Antibody Fv replacements against an XRE family transcriptional regulator

The target, an XRE family transcriptional regulator from Campylobacterota: MPSKYTDDSLEEFHRRIGLNVKLAREQKGITQLELSNMLGYKSVSVVSKAELCIERKYFGIDHLYQIAKVLDIDICDLIRTD

The starting antibody Fv: VH: QVQLQESGPGLVAPSQSLSITCTVSGFSLTSYAVNWVRQPPGKGLEWLGMILLNGNTFYNSALKSRLSISKDNSKSQVFLKMNSLHTDDTARYYCARAGPYGMVYWGQGTTVTVSS VL: DIVLTQSPASLSASVGETVTITCRASGNIDDQLAWYQQKQGKSPQLLVYYASSLADGVPSRFSGSGSGTQYSLKINSLQPDDFGSYYCQHEYSLPVTFGGGTKLEIK

Here is the predicted structure of the unmutated complex.
């Protein structure tokens, strides 16, 4: 019986969000370093890890708000799974 | 087509200031960052700084006290200013735009000679 | 600041040979490394990004590899058009920096 709210389900949700950010950023022609700096970071570490959910690093709600403003897109496009 | 073209003074005396203009076409400065890179004769590439789409600027640590980057989005122009020139600042100066990965589009560069 | 050390500084090779150029970073750059080619009198051109991904239009005889602080560019079956200078550059943090360059000359 599949669990709707297991760690695996939550991990998949975060992977979808990371991919949505990655694709939106790429479509806008913005590097990970440029996005990182516009979010107030000196290095790519937060963005690069969260785009791929490396080491269980994820974008938080505050990140998604700022990213949507930076990329001039609807925040719902970052969260939508389908 | 994406194009960048640098225009500078050619010859400048030491202790004076350098001003170079990068004129861009085929993209908007409100959507893309622009980088400045220089190359002294016979030497390697040196990153000088960048201006982001939102106007934020970042500079080479060793040069930041002498550098200023600005832009005019409506004229599609990015400006590099360097104060207190030395003969070591003689170089070819490039502007370049990144794609989603790396600096994909480069201008031809403009040569600036700092000499008495 | 992250310092990139390229070696060798210069290299002579014949058409058809395979060469490898290395780039060592003073700190971990998490594959955020690009390679640029610059032919005499021309602007740099992007060859590789993310350590191993080829930029559009770059022949597959070019390949990048490495991780952490150690990276390489390999050029298989050198062609006459491949001679020139090569630079690594990191995109991990600001300021970004270039390696010192490698001049690849025809033997």
């Amino acid at each position: 019986m599949p669990s709707k709210y297991t760690d695996d389900s939550l991990e998949e949700f975060h992977r979808r969000i990371g991919l949505n950010v990655k694709l939106a950023r790429e479509q806008k022609g913005i590097t990970q370093l440029e996005l990182s700096n516009m979010l107030g970071y000196k290095s790519v570490s937060v963005v690069s890890k969260a785009e791929l959910c490396i080491e269980r690093k994820y974008f938080g709600i505050d990140h998604l708000y700022q990213i949507a403003k930076v990329l001039d897109i609807d925040i719902c496009d970052l969260i939508r799974t389908d | 087509q994406v194009q960048l073209q640098e225009s500078g003074p050619g010859l400048v005396a030491p202790s004076q200031s350098l001003s170079i203009t990068c004129t861009v076409s085929g993209f908007s400065l409100t959507s893309y960052a622009v980088n400045w890179v220089r190359q002294p004769p016979g030497k390697g590439l040196e990153w000088l700084g960048m201006i982001l789409l939102n106007g934020n600027t970042f500079y080479n640590s060793a040069l930041k006290s002498r550098l200023s980057i600005s832009k005019d989005n409506s004229k599609s122009q990015v400006f590099l200013k360097m104060n207190s020139l030395h003969t070591d600042d003689t170089a070819r100066y490039y502007c370049a735009r990144a794609g989603p990965y790396g600096m994909v589009y480069w201008g031809q560069g403009t040569t600036v000679t700092v000499s008495s | 600041d992250i310092v990139l050390t390229q070696s060798p500084a210069s290299l002579s090779a014949s058409v058809g040979e395979t060469v490898t150029i290395t780039c060592r970073a003073s700190g971990n750059i998490d594959d955020q490394l690009a390679w640029y080619q610059q032919k005499q009198g021309k602007s740099p051109q992007l060859l590789v990004y993310y350590a191993s991904s080829l930029a559009d239009g770059v022949p597959s005889r070019f390949s990048g590899s490495g991780s952490g602080t150690q990276y390489s560019l390999k050029i298989n079956s050198l062609q006459p058009d491949d001679f020139g200078s090569y630079y690594c550059q990191h995109e991990y943090s600001l300021p970004v920096t270039f390696g010192g360059g490698t001049k690849l000359e025809i033997k």

Residues are numbered sequentially along each chain. H: and L: mark the antibody's heavy and light chains, and unprefixed residues belong to the target. The site was largely helical. At the start, CDR-H3 met E26 and G29, the other heavy loops covered G29, I30, E34, N37 and M38, and the light chain reached Q32, L33, N37 and K42 to V44. All structures and effects came from comparing computed models, and none was measured. Each mutant was built on and judged against the best design so far, called the reference.

Given H:G102L, the mutant was expected to fall short of the reference in binding. This CDR-H3 glycine had grazed T31, whereas leucine found no stable contact, suggesting that its bulk had no useful place there.

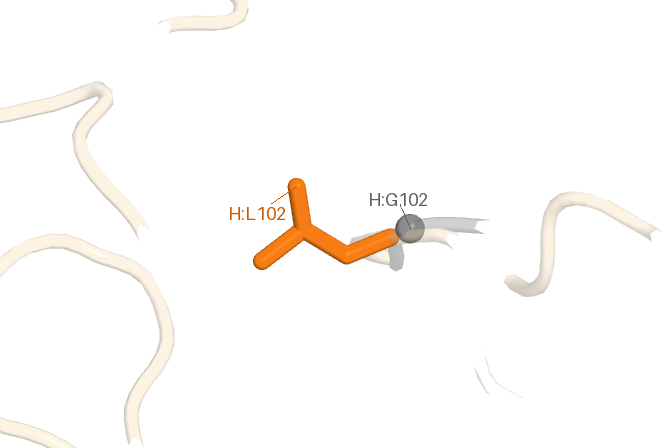
H:G102L is shown with the old residue gray and the new orange, without any target residue (blue in close-ups) near enough to draw. Throughout, dashed lines are the polar contacts of just the one model drawn; a bond that most other predictions lack is treated as absent in the text.

For H:G102T/L:Y92T, predicted affinity stayed about level with the reference, which was kept. H:T102 still brushed T31. In CDR-L3, L:T92 held the backbone hydrogen bond to V44 but lost the ring's packing against S43 and V44. Gains elsewhere, including a bond from the H:P100 backbone to R25, may have offset the losses.

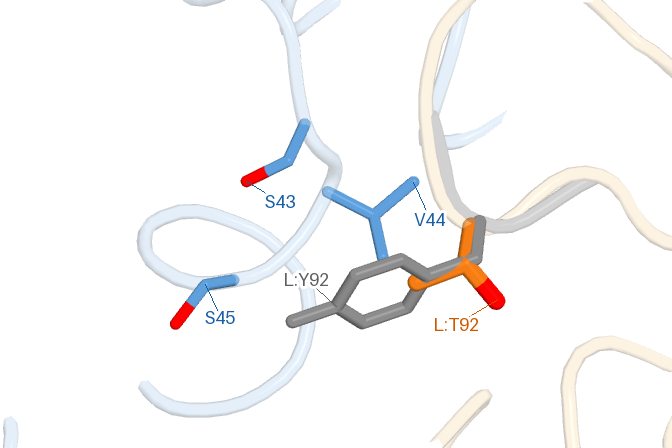
L:Y92T is shown with target S43, V44 and S45.

The H:A33I/H:Y101S mutant was predicted to bind far less avidly than the reference. H:A33 in CDR-H1 had rested against E34, while H:Y101 in CDR-H3 had both packed against E26 and hydrogen-bonded to it. The mutant could not be placed reliably, so crowding by isoleucine and the short reach of serine both remained possible causes.

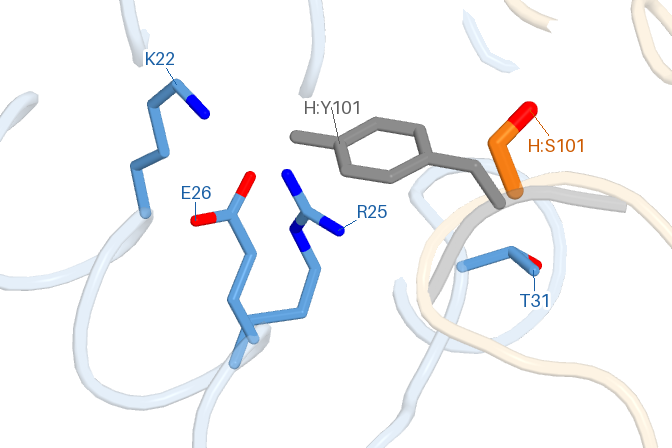
H:Y101S is shown with target K22, R25, E26 and T31.

Given H:Y101P/L:Q32E, binding was expected to fall far below that of the reference. Proline removed the phenol that engaged E26. Glutamate put a charge where the CDR-L1 amide had bonded to target Q32 and touched V44. No trustworthy complex emerged to distinguish these effects.

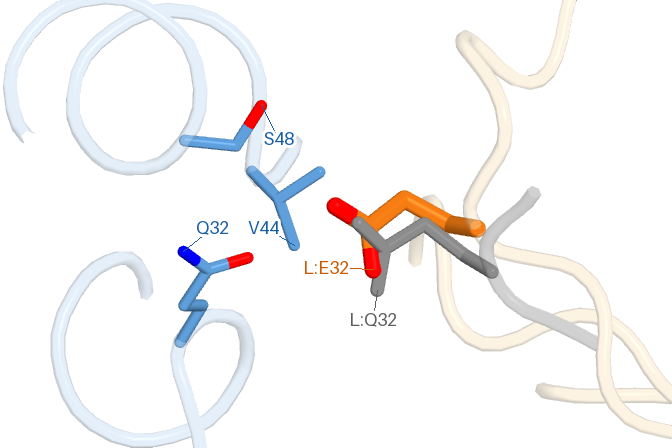
L:Q32E is shown with target Q32, V44 and S48.

For H:Y101N/L:L94A, predicted affinity diminished versus the reference. Asparagine lost the hold on E26. In CDR-L3, leucine had lain against L33 and N37 and bonded backbone to backbone with K42, but alanine only skimmed them. Both new side chains were probably too short to maintain the fit.

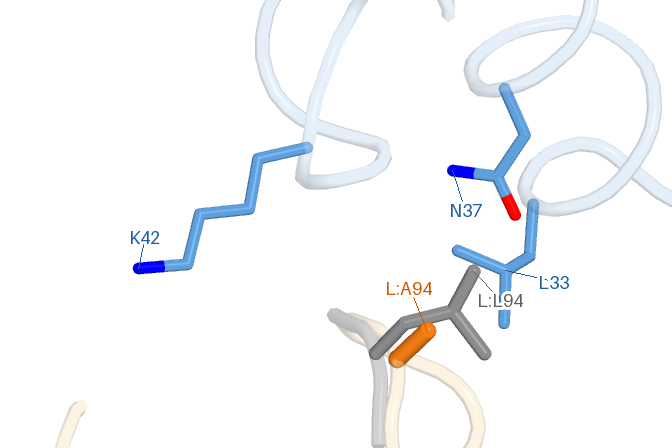
L:L94A is shown with target L33, N37 and K42.

The H:G102S/L:L94P mutant was predicted to bind more avidly than the reference, and took its place. Serine, like glycine, grazed T31. Proline settled against N37 and K42, although its nitrogen cannot donate a hydrogen bond and the backbone bond to K42 vanished. H:Y101 and the H:P100 backbone gained bonds to R25, and H:L52 reached N37. A stiffer loop may have helped, but neither replacement was tested alone.

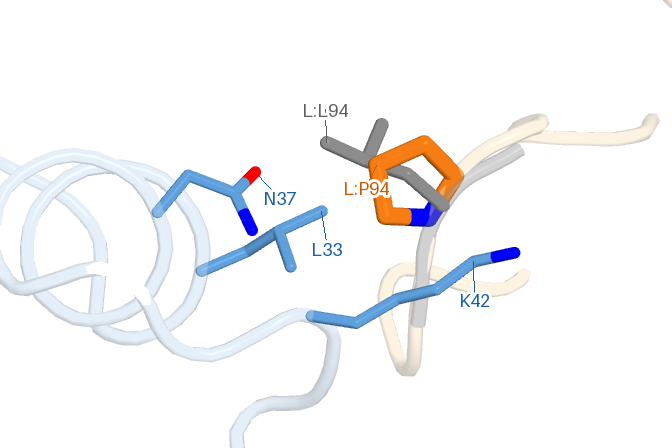
L:L94P is shown with target L33, N37 and K42.

Given H:P100Y/L:Y92F, the mutant was expected to fall far short of this new reference in binding. Phenylalanine preserved the contacts with S43 and V44. In CDR-H3, H:Y100 kept the R25 bond and E26 contact but lost G29, and neighbouring H:Y101 stopped packing against E26. This suggested, without isolating the cause, that proline had helped shape the loop.

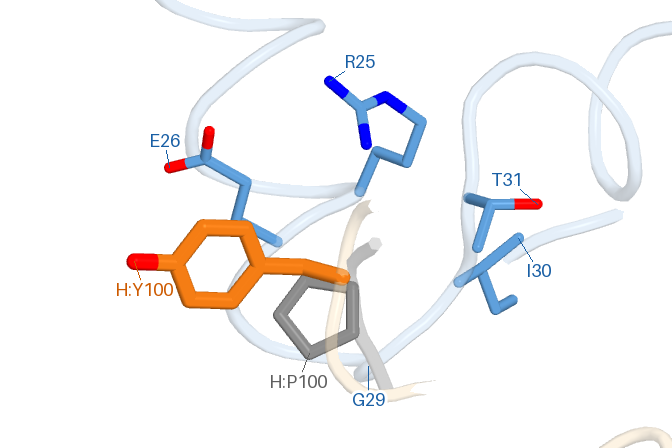
H:P100Y is shown with target R25, E26 and G29 to T31.

For H:F58Q, predicted affinity dropped below the reference. This CDR-H2 position still touched N37, but L:P94 shifted from N37 to L33 and L:S93 lost K42. A flexible amide may have supported this patch less well than a flat ring.

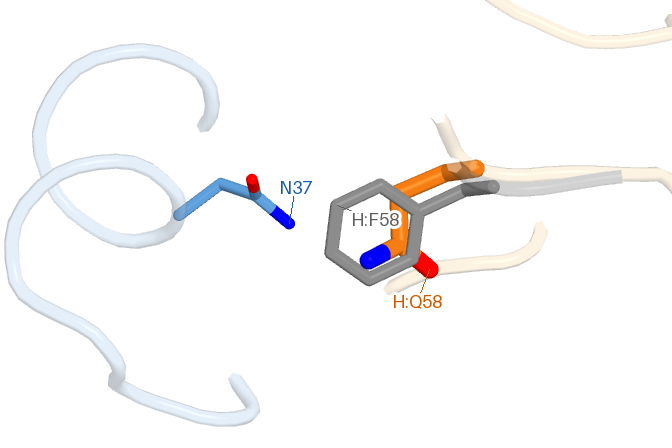
H:F58Q is shown with target N37.

The H:P100V/H:Y101G mutant was modelled as binding much less avidly than the reference. Valine retained E26 but lost G29 and the R25 bond, while glycine gave up the tyrosine's bonds to R25 and E26. A new bond from L:Y50 to R25 apparently could not compensate.

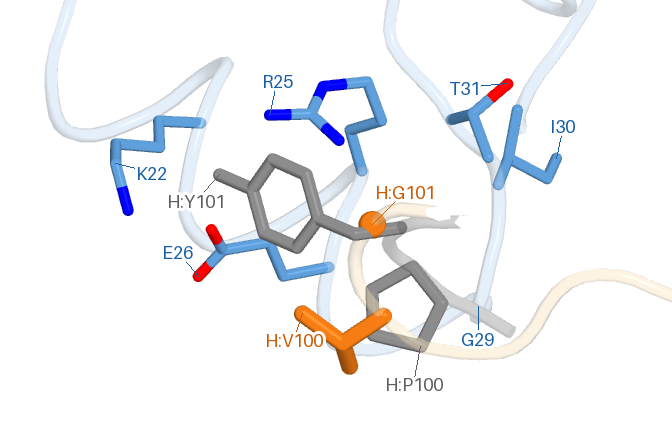
H:P100V/H:Y101G is shown with target residues including R25, E26 and G29.

Given H:F58N, the mutant was expected to trail the reference in binding. Asparagine exchanged the ring's packing for a hydrogen bond to N37, and the light-chain contacts shifted as they had with glutamine. A new hydrogen bond need not be a gain, since polar groups must give up water to form it.

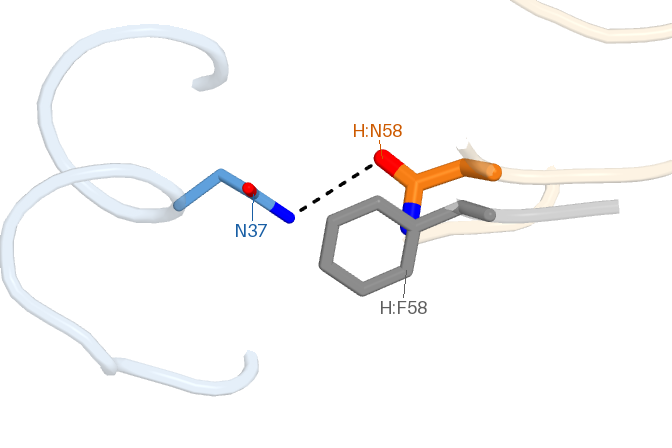
H:F58N is shown with target N37.

For H:M103F, predicted affinity improved over the reference, and the replacement was carried forward. Neither side chain at this CDR-H3 position made lasting contact with the target, although L:P94 moved from N37 to L33. That shift had also accompanied poorer mutants, so the contacts did not explain the gain. The ring might have braced the loop from within the antibody.

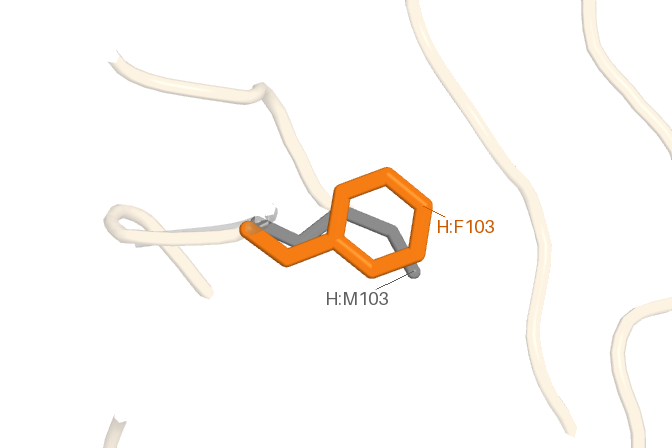
H:M103F is shown with no target residue near enough to draw.

The H:A98H/L:V96F mutant was predicted to bind far less avidly than the updated reference. The CDR-H3 alanine had lightly touched G29, T31 and E34, and the CDR-L3 valine had brushed L33. With rings at both positions, no dependable binding arrangement was found, perhaps because there was little spare room.

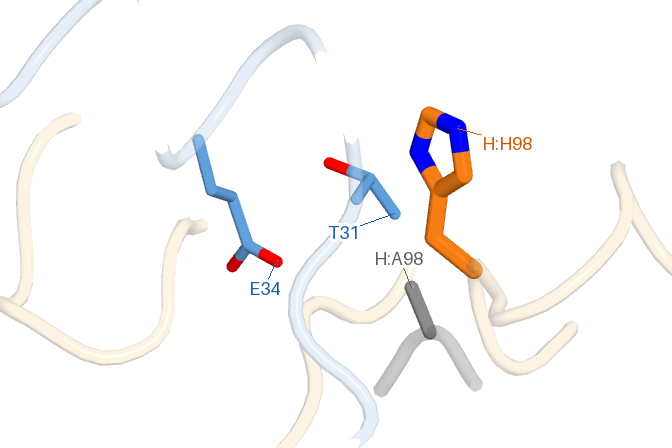
H:A98H is shown with target T31 and E34.

Given H:R97S/H:P100Q, binding was expected to lag far behind the reference. In CDR-H3, serine lost arginine's faint contact with G29, and glutamine kept E26 but lost G29 and the R25 bond. H:Y32 also let go of K28 and I30, suggesting that the disturbance spread to CDR-H1.

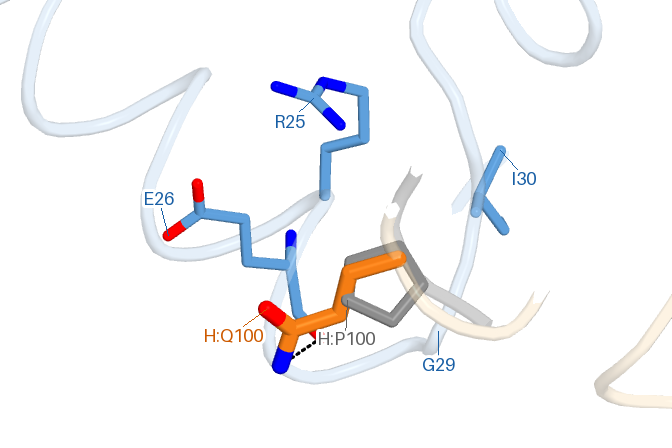
H:P100Q is shown with target R25, E26, G29 and I30.

For H:L52V, predicted affinity fell sharply versus the reference. The CDR-H2 leucine had spanned N37 and M38, whereas valine reached only M38. H:Y32, H:N54 and H:P100 lost their respective contacts with I30, M38 and G29. A side chain just one carbon smaller, and branched nearer the backbone, thus seemed to unsettle all the heavy loops.

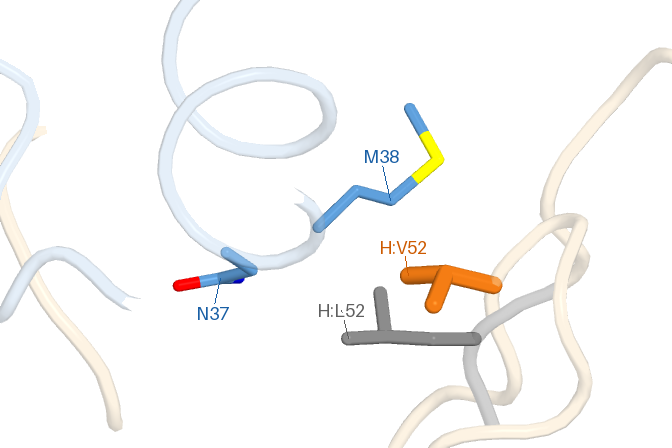
H:L52V is shown with target N37 and M38.

The H:L53F/H:Y101K mutant was predicted to bind much less avidly than the reference. The CDR-H2 leucine had leaned on M38, and the tyrosine had bonded to R25 and E26. Phenylalanine may have been too bulky, or lysine repelled by R25 despite the nearby acid, but the mutant's placement was too uncertain to tell.

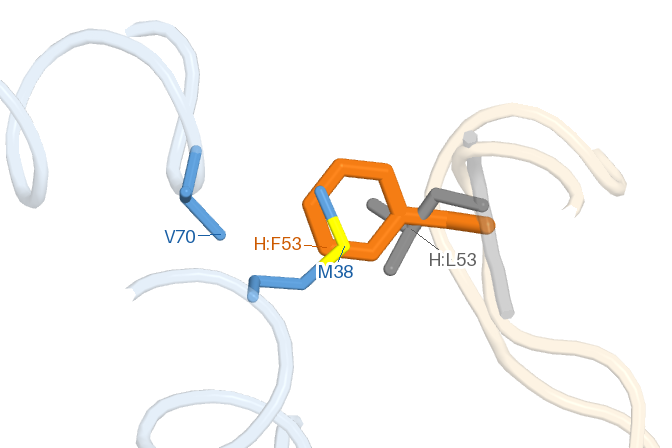
H:L53F is shown with target M38 and V70, with the mutant laid onto the reference pose.

Given H:A98G/L:S93T, the mutant was expected to fall far short of the reference in binding. Glycine lost a slight contact with T31, while the CDR-L3 threonine kept S43 and traded packing against K42 for a bond to its backbone. H:Y32 again released K28 and I30. Glycine's flexibility may have loosened the heavy loops, though threonine could also have contributed.

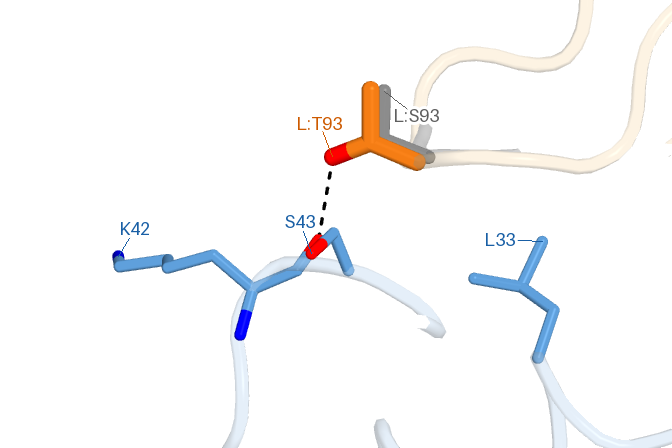
L:S93T is shown with target L33, K42 and S43.

For H:Y32H/L:E91L, predicted affinity rose above the reference, and both replacements were kept. The CDR-H1 histidine preserved the bond to the K28 backbone and the I30 contact, but no longer packed against K28 or G29. In CDR-L3, leucine brushed L33 and V44 as glutamate had, and lost a faint touch on T31. Removing a charge beside hydrophobic residues may have helped, but the contacts did not account for the gain, and neither replacement was isolated.

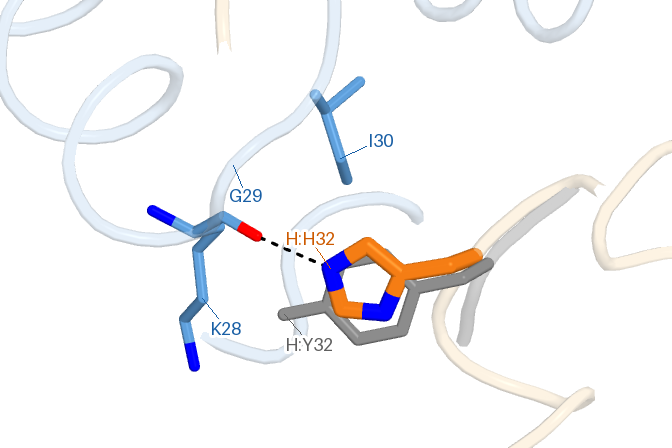
H:Y32H is shown with target K28, G29 and I30.

The best design overall carried H:Y32H/H:G102S/H:M103F/L:E91L/L:L94P and was predicted to bind far better than the starting Fv.

Its sequence: VH: QVQLQESGPGLVAPSQSLSITCTVSGFSLTSHAVNWVRQPPGKGLEWLGMILLNGNTFYNSALKSRLSISKDNSKSQVFLKMNSLHTDDTARYYCARAGPYSFVYWGQGTTVTVSS VL: DIVLTQSPASLSASVGETVTITCRASGNIDDQLAWYQQKQGKSPQLLVYYASSLADGVPSRFSGSGSGTQYSLKINSLQPDDFGSYYCQHLYSPPVTFGGGTKLEIK

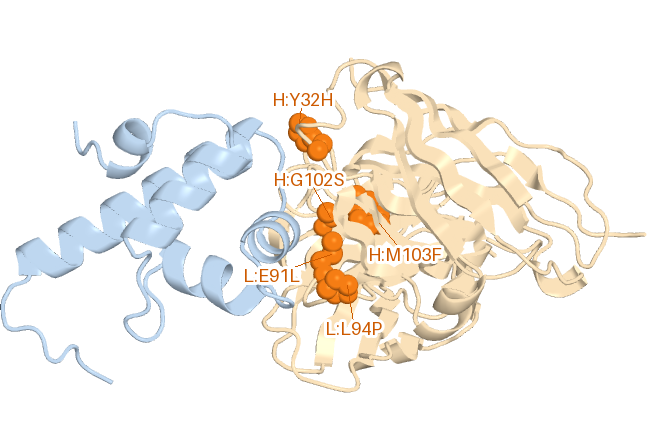
The whole final complex is shown with the target pale blue, the antibody pale orange and the changed side chains as orange spheres.

Against this target, the predictions favored proline at H:100, with its backbone bonded to R25, and tyrosine at H:101, offering E26 both a ring and a hydrogen bond. Over N37 and M38 they favored nonpolar side chains of sufficient reach, notably H:L52 and H:F58. H:H32 supplied a polar ring for the K28 backbone, while L:Y92, L:S93 and L:P94 lined K42 to V44 and L:Q32 bonded to target Q32. Away from the main contacts, the models preferred phenylalanine at H:103 and, within paired replacements, a small serine at H:102 and an uncharged leucine at L:91.

The predictions disfavored shortening H:L52, putting an amide at H:58 and placing leucine at H:102. Every mutant that replaced H:A98, H:P100 or H:Y101 also fared worse, although each carried a second replacement that may have shared the blame.